# Redesigning an antibody against an Agarivorans protein

The target was a lipocalin/cytosolic fatty-acid binding domain-containing protein from Agarivorans.

Target sequence: MGVASSSATQLQCLGTEPFWGLDVEGGVIQYSDIDDNITMFELKEKLASINHTNRWIIQGADSKEGKITISLSKTEQCSDDMSDFAYEYDVTFAMGENAYSGCCNRIKN

Starting antibody Fv: VH: QVQLVQSGAEVKKPGASVKVSCKAFGYSFRLQLIHWVRQAPGQGLEWVGWIMPRMGVTNYAQKFQGRVTMTRDTSISTAYMELSRLRSDDTAVYYCARLNLKYGEMKIWGQGTMVTVSS VL: DIQMTQSPSSVSASVGDRVTIACRASESIGNDLNWYQQRPGKAPQLLIYAADKLESGVPSRFSGSGSGTDFTLTINSLQPEDFATYYCQQFNKGRVTFGGGTKLEIK

A model of the two together, with the target as the first chain:
């Protein structure tokens, strides 16, 4: 039988002003804007920093040769500026001609 | 079509708790905030708080801190508001509304849930 | 929290009149001010967002103006369906405040 479990760690990120979402799960990176317009990338690499254990670069590409480069730092103190919640990660990523910054948490399934 | 549908009216005694549900249809239950707003009979609108369904993060009006708990079940696109230690002045219609984070406007409102607290 | 002071609390007017409702924030909120109409027994409905932007489907006789702390809703040439209660609302740093409301009654 053995088909009872699914385990994927999901990274869920958001930013404010402007509001956006970014999800990293199952080899897929999904960007969404406030109007739910979706941009999808295939995860290509996840690189841990040689110098520190709490920093990573995540790289993705879409079918149109668009790229996303994500810098992730585990700080345990990221703020969304809308609540008192302290998020696990600070994130910065580049997509198209823009840079974005915000907060992320890991969600275990 | 995009809509929010709330649970039915409740009658409670002082000291009890009430849990109101708000089910979302026709949109992604991910980025938008679900706000709870109440209105006592003949009175104005009063913000209770919000939940971000994506991550379960909440923010409550100071008046309700310690008495309100907002939760969600993303698998059924439903948000909940629980208010404890009810008093007669908690008698109100409780609305859920979707806030668009772009300008903070609440375009989509539930139909309201009347909660009556009486001895 | 930012306080929203709305005036007048009620106004009596006739069909065809021009009515102005004011809303004042206790500190600057830029243009993050929204207006709602509420008819008896119904949920509020969005009229104006971002201080001066008309929501889709709202008649052009409604208009909003202001920025910073002072905001105005104007209804040009009142219609029978406009007799309702009006609320302003702000959203700043994740917190919401409504004005106290203005009840618009037919003369």
């Amino acid at each position: 039988m053995g088909v009872a479990s699914s385990s994927a760690t999901q990274l869920q990120c958001l930013g404010t002003e402007p509001f956006w979402g970014l999800d990293v799960e199952g080899g897929v990176i999904q960007y969404s804007d406030i109007d739910d317009n979706i941009t999808m990338f295939e995860l290509k690499e996840k690189l841990a920093s040689i110098n520190h254990t709490n920093r990573w670069i995540i790289q993705g590409a879409d079918s149109k040769e668009g790229k996303i480069t994500i810098s992730l730092s585990k700080t345990e103190q990221c703020s969304d500026d809308m609540s008192d919640f302290a998020y696990e990660y600070d994130v910065t990523f580049a997509m198209g001609e823009n840079a974005y910054s915000g907060c992320c948490n890991r969600i275990k399934n | 079509q995009v809509q929010l549908v709330q649970s039915g009216a409740e009658v409670k005694k002082p000291g009890a708790s009430v849990k109101v549900s708000c089910k979302a249809f026709g949109y992604s239950f991910r980025l938008q905030l679900i706000h709870w707003v109440r209105q006592a009979p003949g009175q104005g609108l009063e913000w209770v708080g919000w939940i971000m369904p994506r991550m379960g993060v909440t923010n409550y009006a100071q008046k309700f801190q310690g008495r309100v708990t907002m939760t969600r079940d993303t698998s059924i696109s439903t948000a909940y508001m629980e208010l404890s230690r009810l008093r007669s002045d908690d008698t109100a219609v409780y609305y859920c509304a979707r806030l668009n984070l772009k300008y903070g406007e609440m375009k989509i409102w539930g139909q309201g849930t009347m909660v009556t607290v009486s001895s | 929290d930012i306080q929203m002071t709305q005036s007048p609390s009620s106004v009596s007017a006739s069909v065809g009149d021009r009515v102005t409702i004011a809303c004042r924030a206790s500190e600057s909120i830029g243009n993050d001010l929204n207006w709602y109409q509420q008819r008896p027994g119904k949920a509020p409905q969005l009229l104006i967002y971002a201080a001066d932007k008309l929501e889709s489907g709202v008649p052009s006789r409604f208009s909003g103006s202001g920025s910073g702390t002072d905001f105005t809703l104007t209804i040009n040439s009142l219609q029978p369906e406009d007799f309702a209660t009006y609320y302003c609302q702000q959203f700043n740093k994740g917190r919401v405040t409504f004005g106290g409301g203005t009840k618009l009654e037919i003369k």

The site combined strand residues, including Gln12, Leu14 and Asp23, with loops around Phe19, Ile34 and Met82. Binder residues carry H: (heavy) or L: (light), target residues have no prefix, and numbering is sequential along each chain. All structures and outcomes were model predictions, untested by experiment. Each variant was made from the best design so far, called the template.

## Variant 1

Glutamine went in place of H:Arg30, which salt-bridged Asp23, and isoleucine in place of H:Leu31, H:Val57 and H:Leu101. These three respectively grazed the Ile34 region, rested on Phe85 and Tyr87, and met Phe19, Ile34 and Met82. The replacements weakened predicted binding. The isoleucines all found hydrophobic partners, so the lost salt bridge was a plausible cause, though not an isolated one.

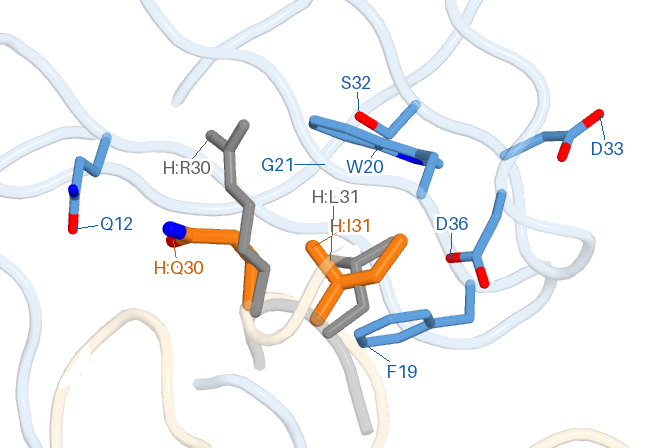
Isoleucine at H:31 and glutamine at H:30 near Gln12 and Phe19, with old side chains gray, new ones orange and target residues blue. Only one of the repeated predictions is pictured each time, with dashes for its possible hydrogen bonds; only those that persist from model to model count as bonds in the text.

## Variant 2

Threonine went in place of H:Met55, which nestled against Gln12, Cys13, Leu14 and Tyr87, and isoleucine in place of L:Gly94, which grazed Met82. As a result, much predicted affinity was lost. The antibody could not be placed reliably, leaving no contacts to interpret.

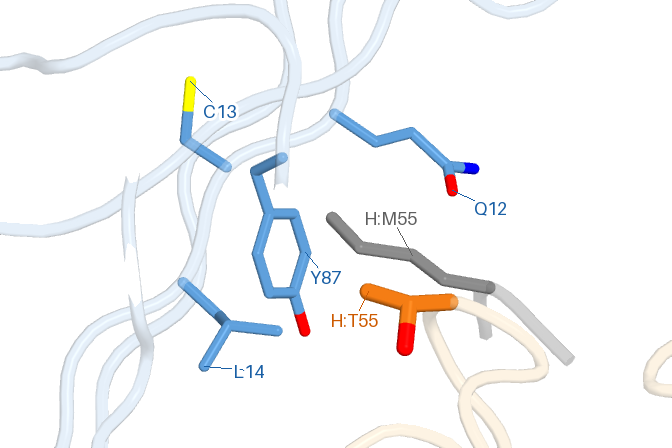
Threonine in place of H:Met55, with Gln12, Cys13, Leu14 and Tyr87.

## Variant 3

Lysine went in place of H:Gly104, which had no consistent contact. Provided it was present, the binder's hold was expected to tighten, and this became the template. The lysine only brushed Phe19, but H:Lys102 now met Ile34 and salt-bridged Asp35. Despite some packing lost elsewhere, a more positive, perhaps repositioned loop seemed to suit this acidic surface.

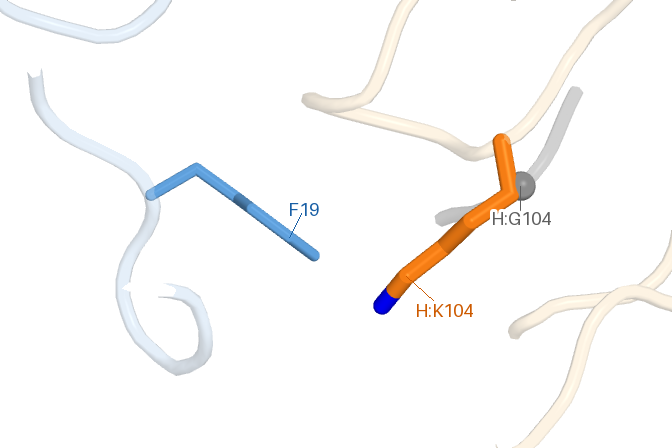
Lysine in place of H:Gly104, with Phe19.

## Variant 4

Methionine went in place of H:Leu31, then against Trp20, and phenylalanine in place of H:Leu101, against Phe19. Predicted binding under these replacements was roughly preserved, and the template stayed. The methionine met Phe19 and Ser32, and the phenylalanine added Ile34 and Met82. However, H:Lys102 lost Ile34 and Asp35, possibly cancelling the gains.

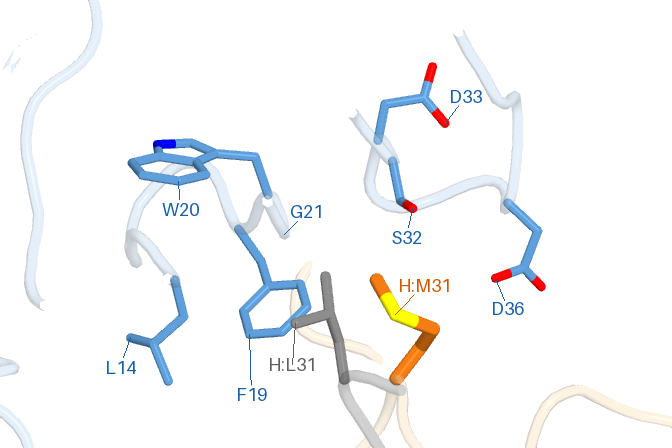
Methionine in place of H:Leu31, with Phe19, Trp20 and Ser32.

## Variant 5

Asparagine went in place of H:Ser28 and serine in place of L:Val96, both previously without steady contacts. Methionine replaced H:Leu31, against Trp20, and tryptophan replaced L:Phe91, against Met82. Versus the template, the predicted advantage went to the variant, and all four were carried forward. H:Asn28 hydrogen-bonded to Asp36, H:Met31 met Ile34, L:Trp91 grazed Met82, and L:Ser96 remained unengaged. The hydrogen bond may have helped, but the contributions were inseparable.

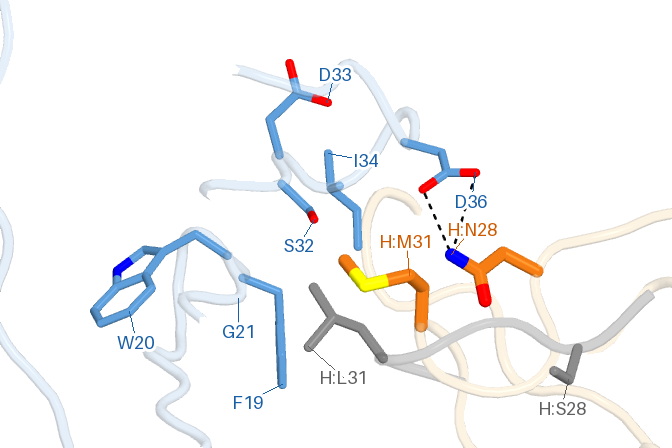
Methionine at H:31 and asparagine at H:28, with Trp20, Ile34 and Asp36.

## Variant 6

Alanine went in place of H:Arg54, which salt-bridged Asp23, touched Gly21 and hydrogen-bonded to the Cys13 and Leu22 backbones. Glutamate replaced H:Asn28 (bonded to Asp36), isoleucine replaced H:Leu101 (against Phe19), and histidine replaced H:Lys104 (by now salt-bridged to Glu17). Built from the template, this variant was predicted to be much the weaker binder. Those polar links vanished, as did the H:Lys102 salt bridge, probably outweighing the isoleucine's added packing.

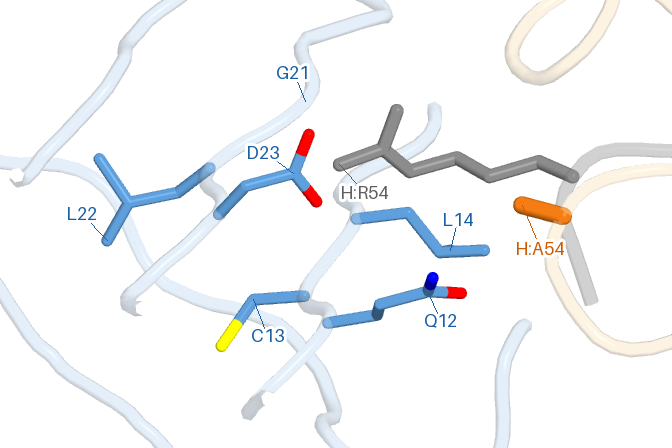
Alanine in place of H:Arg54, with Cys13, Leu22 and Asp23.

## Variant 7

Lysine went in place of H:Arg54, with its salt bridge and backbone bonds, and leucine in place of L:Gly94, beside Met82. The pair weakened modelled binding. The leucine reached Met82 and Ser83, while the lysine kept Asp23 but lost the backbone bonds. Retaining the charge was apparently insufficient in this combination.

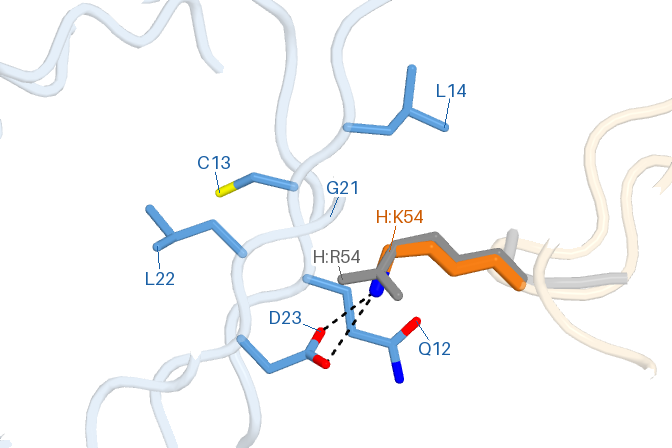
Lysine in place of H:Arg54, with Cys13, Leu22 and Asp23.

## Variant 8

Asparagine went in place of H:Met31, against Ile34, and histidine in place of H:Met52, against Leu14. As a result, computed affinity fell. The asparagine made only glancing contacts, the histidine shifted to Phe19, and H:Asn28 lost its hydrogen bond. Polar side chains may have suited this hydrophobic patch poorly.

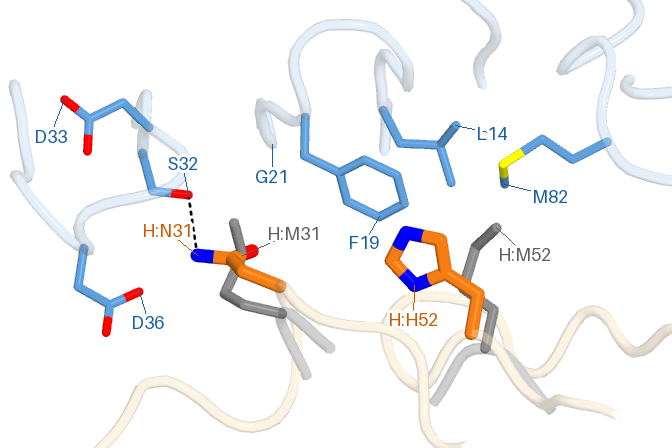
Asparagine at H:31 and histidine at H:52, with Leu14 and Phe19.

## Variant 9

Histidine went in place of H:Met55, which lay against Gln12, Cys13, Leu14 and Tyr87. With it present, the hold was expected to loosen greatly. The contacts did not explain this: histidine kept those partners and added a hydrogen bond to the Gln12 backbone. Burying a rigid, polar ring may have been costly.

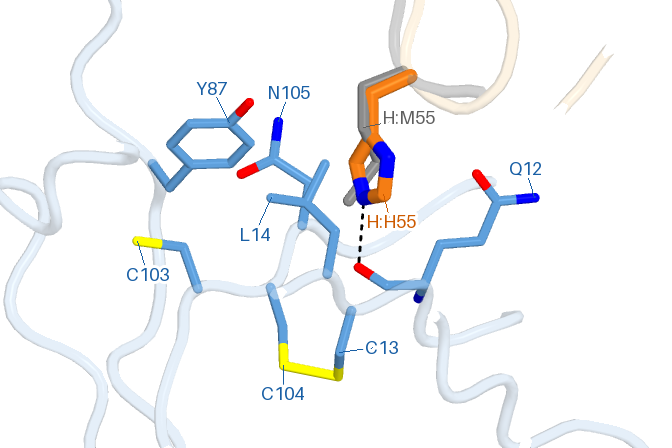
Histidine in place of H:Met55, with Gln12, Leu14 and Tyr87.

## Variant 10

Leucine went in place of H:Arg54, bonded to Cys13, Leu22 and Asp23, and phenylalanine in place of L:Gly94, beside Met82. Predicted binding under this pair was improved, and both entered the template. The leucine settled against Gln12 and Phe19, the phenylalanine against Met82, and H:Met52 gained Phe19 and Met82. Broader hydrophobic packing apparently outweighed the arginine's lost polar bonds.

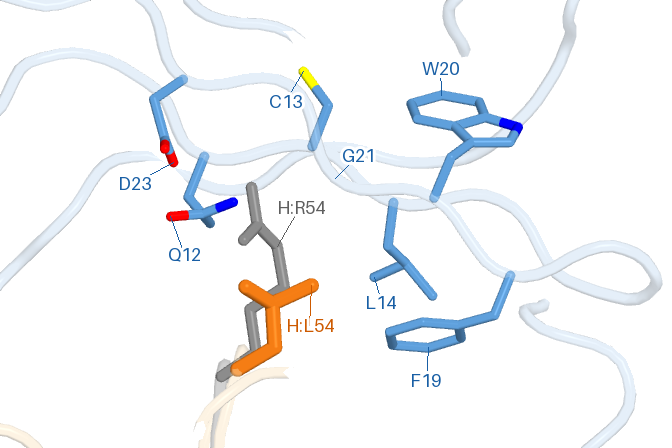
Leucine in place of H:Arg54, with Gln12, Phe19 and Asp23.

## Variant 11

Tyrosine went in place of H:Lys102, which lay along Ile34 and salt-bridged Asp35. In predicted binding, the template held a large advantage. Tyrosine merely skimmed Ile34, and H:Met52 lost Phe19 and Met82. A neutral ring probably could not substitute for a flexible, positive partner to Asp35.

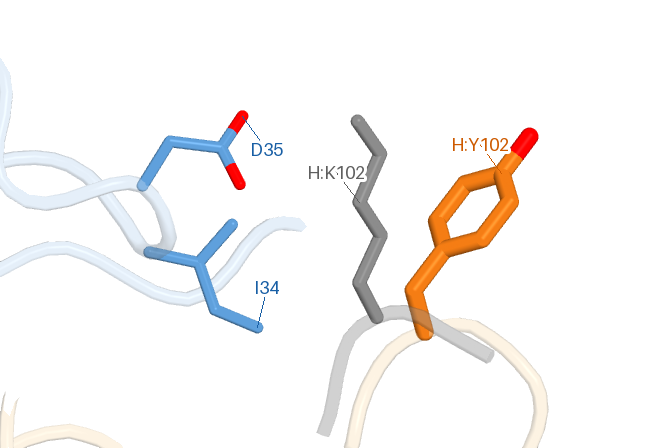
Tyrosine in place of H:Lys102, with Ile34 and Asp35.

## Variant 12

Histidine went in place of H:Arg30 (paired with Asp23) and tyrosine in place of H:Trp50 (against Met82 and Ser83). Isoleucine replaced H:Val57 (against Phe85 and Tyr87), and arginine replaced L:Lys93 (grazing Met82). The resulting variant was modelled as a far weaker binder. No dependable bound structure emerged, so the cause remained unresolved.

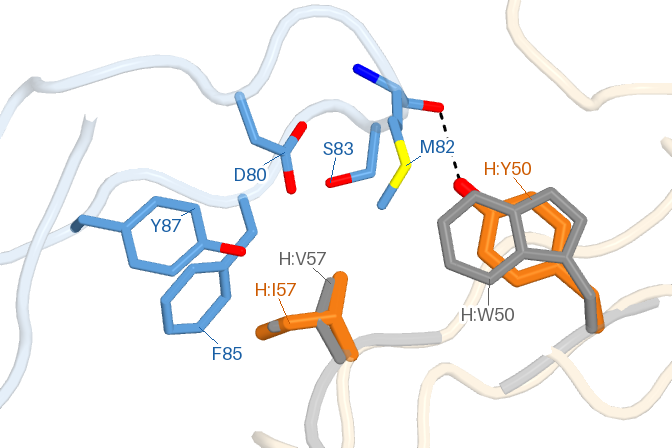
Isoleucine at H:57 and tyrosine at H:50, with Met82, Phe85 and Tyr87.

## Variant 13

Glutamine went in place of H:Leu33, which rested on Met82. The replacement weakened predicted binding. Glutamine scarcely reached Met82, and H:Met52 lost Leu14 and Met82, suggesting that leucine had supported a hydrophobic cluster.

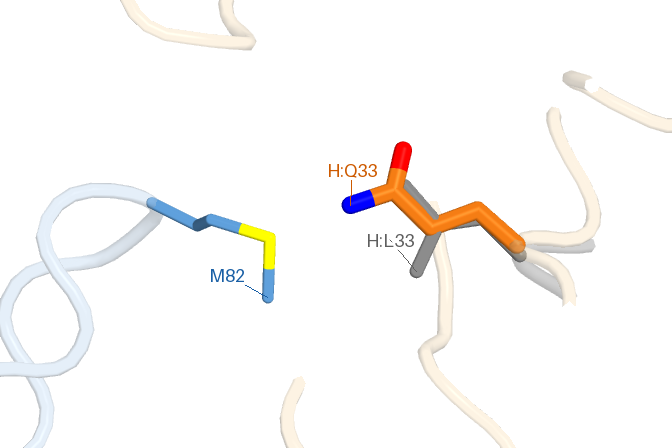
Glutamine in place of H:Leu33, with Met82.

## Variant 14

Leucine went in place of H:Met31, then against Phe19, Trp20 and Ser32. As a result of this reversion, predicted affinity dropped. Leucine met Phe19 and Asp36 but gave up Trp20 and Ser32. Methionine's longer, unbranched chain probably fitted better.

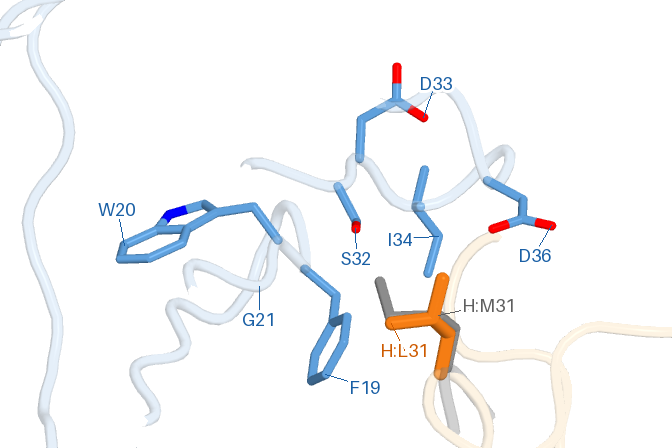
Leucine in place of H:Met31, with Phe19, Trp20, Ser32 and Asp36.

## Variant 15

Valine went in place of L:Phe94, which leaned on Met82. With valine present, the hold was expected to loosen. It touched Met82 and Ser83, and L:Arg95 gained a salt bridge to Asp84, but H:Met52 lost Met82. The larger ring may have organized this packing better.

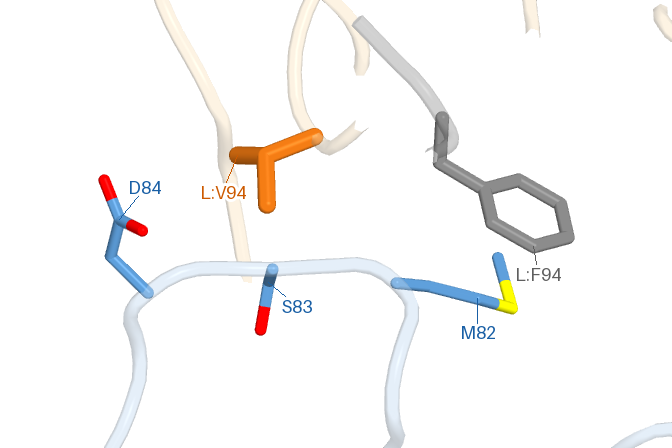
Valine in place of L:Phe94 near Met82, Ser83 and Asp84, with the old binder overlaid on the new pose.

## Variant 16

Serine went in place of H:Leu33, a packing partner of Met82. Modelled binding under this replacement was severely impaired. Serine made no lasting contact, and H:Met52 again lost Leu14 and Met82. Being shorter than glutamine, serine presumably left a larger gap.

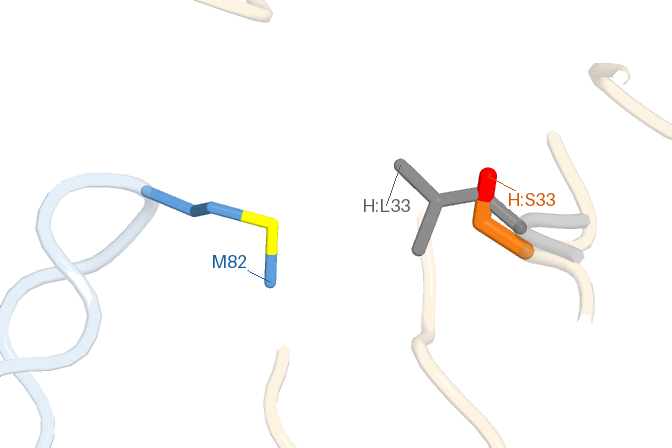
Serine in place of H:Leu33, with Met82.

## Variant 17

Leucine went in place of H:Thr58, which brushed Ser83. The predicted advantage lay heavily with the template. Leucine also only brushed Ser83, but H:Met31 lost Ser32, H:Leu33 lost Met82, and H:Leu54 lost Phe19. The effect was probably indirect, through loop shape.

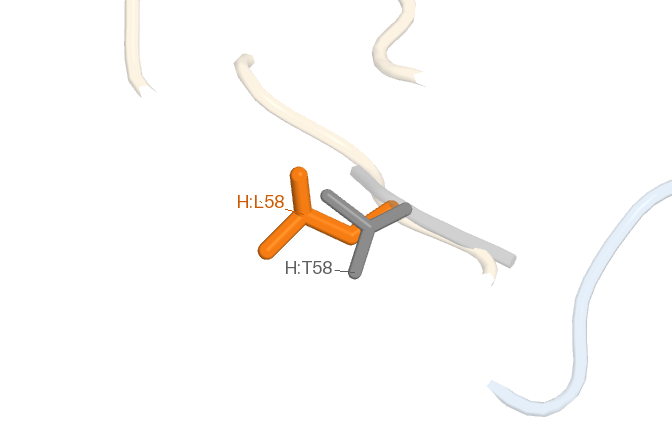
Leucine in place of H:Thr58, with no target residue near enough to draw.

## The final design and the target's preferences

Variant 10 was the overall best, with predicted binding far better than at the start. It carried the replacements H:Asn28, H:Met31, H:Leu54, H:Lys104, L:Trp91, L:Phe94 and L:Ser96.

Final sequence: VH: QVQLVQSGAEVKKPGASVKVSCKAFGYNFRMQLIHWVRQAPGQGLEWVGWIMPLMGVTNYAQKFQGRVTMTRDTSISTAYMELSRLRSDDTAVYYCARLNLKYKEMKIWGQGTMVTVSS VL: DIQMTQSPSSVSASVGDRVTIACRASESIGNDLNWYQQRPGKAPQLLIYAADKLESGVPSRFSGSGSGTDFTLTINSLQPEDFATYYCQQWNKFRSTFGGGTKLEIK

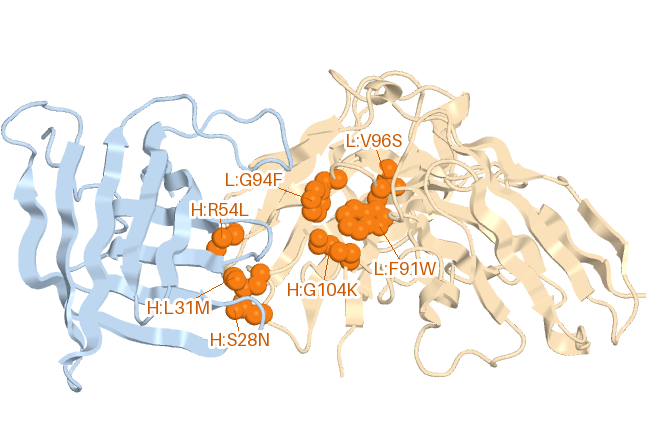
The final complex, with the target pale blue, the binder pale orange and changed side chains as orange spheres.

The predictions favored a hydrophobic center. H:Met31, H:Met52, H:Leu54 and H:Leu101 gathered around Phe19, while H:Leu33, H:Trp50, H:Met52 and L:Phe94 surrounded Met82. H:Met55 covered Leu14 and Tyr87, and H:Val57 met Phe85 and Tyr87. Single replacements most directly supported flexible methionines at H:31 and H:55, leucine at H:33 and an aromatic ring at L:94.

Around that center, they favored partners for the target's acids: H:Lys102 for Asp35, H:Lys104 for Glu17, H:Arg30 for Asp23 and hydrogen-bonding H:Asn28 for Asp36. Of these, only the lysine positions were varied alone.

They disfavored polar residues at H:33 or H:55, tyrosine in place of the charge at H:102, and leucine at H:58, even though that position scarcely met the target.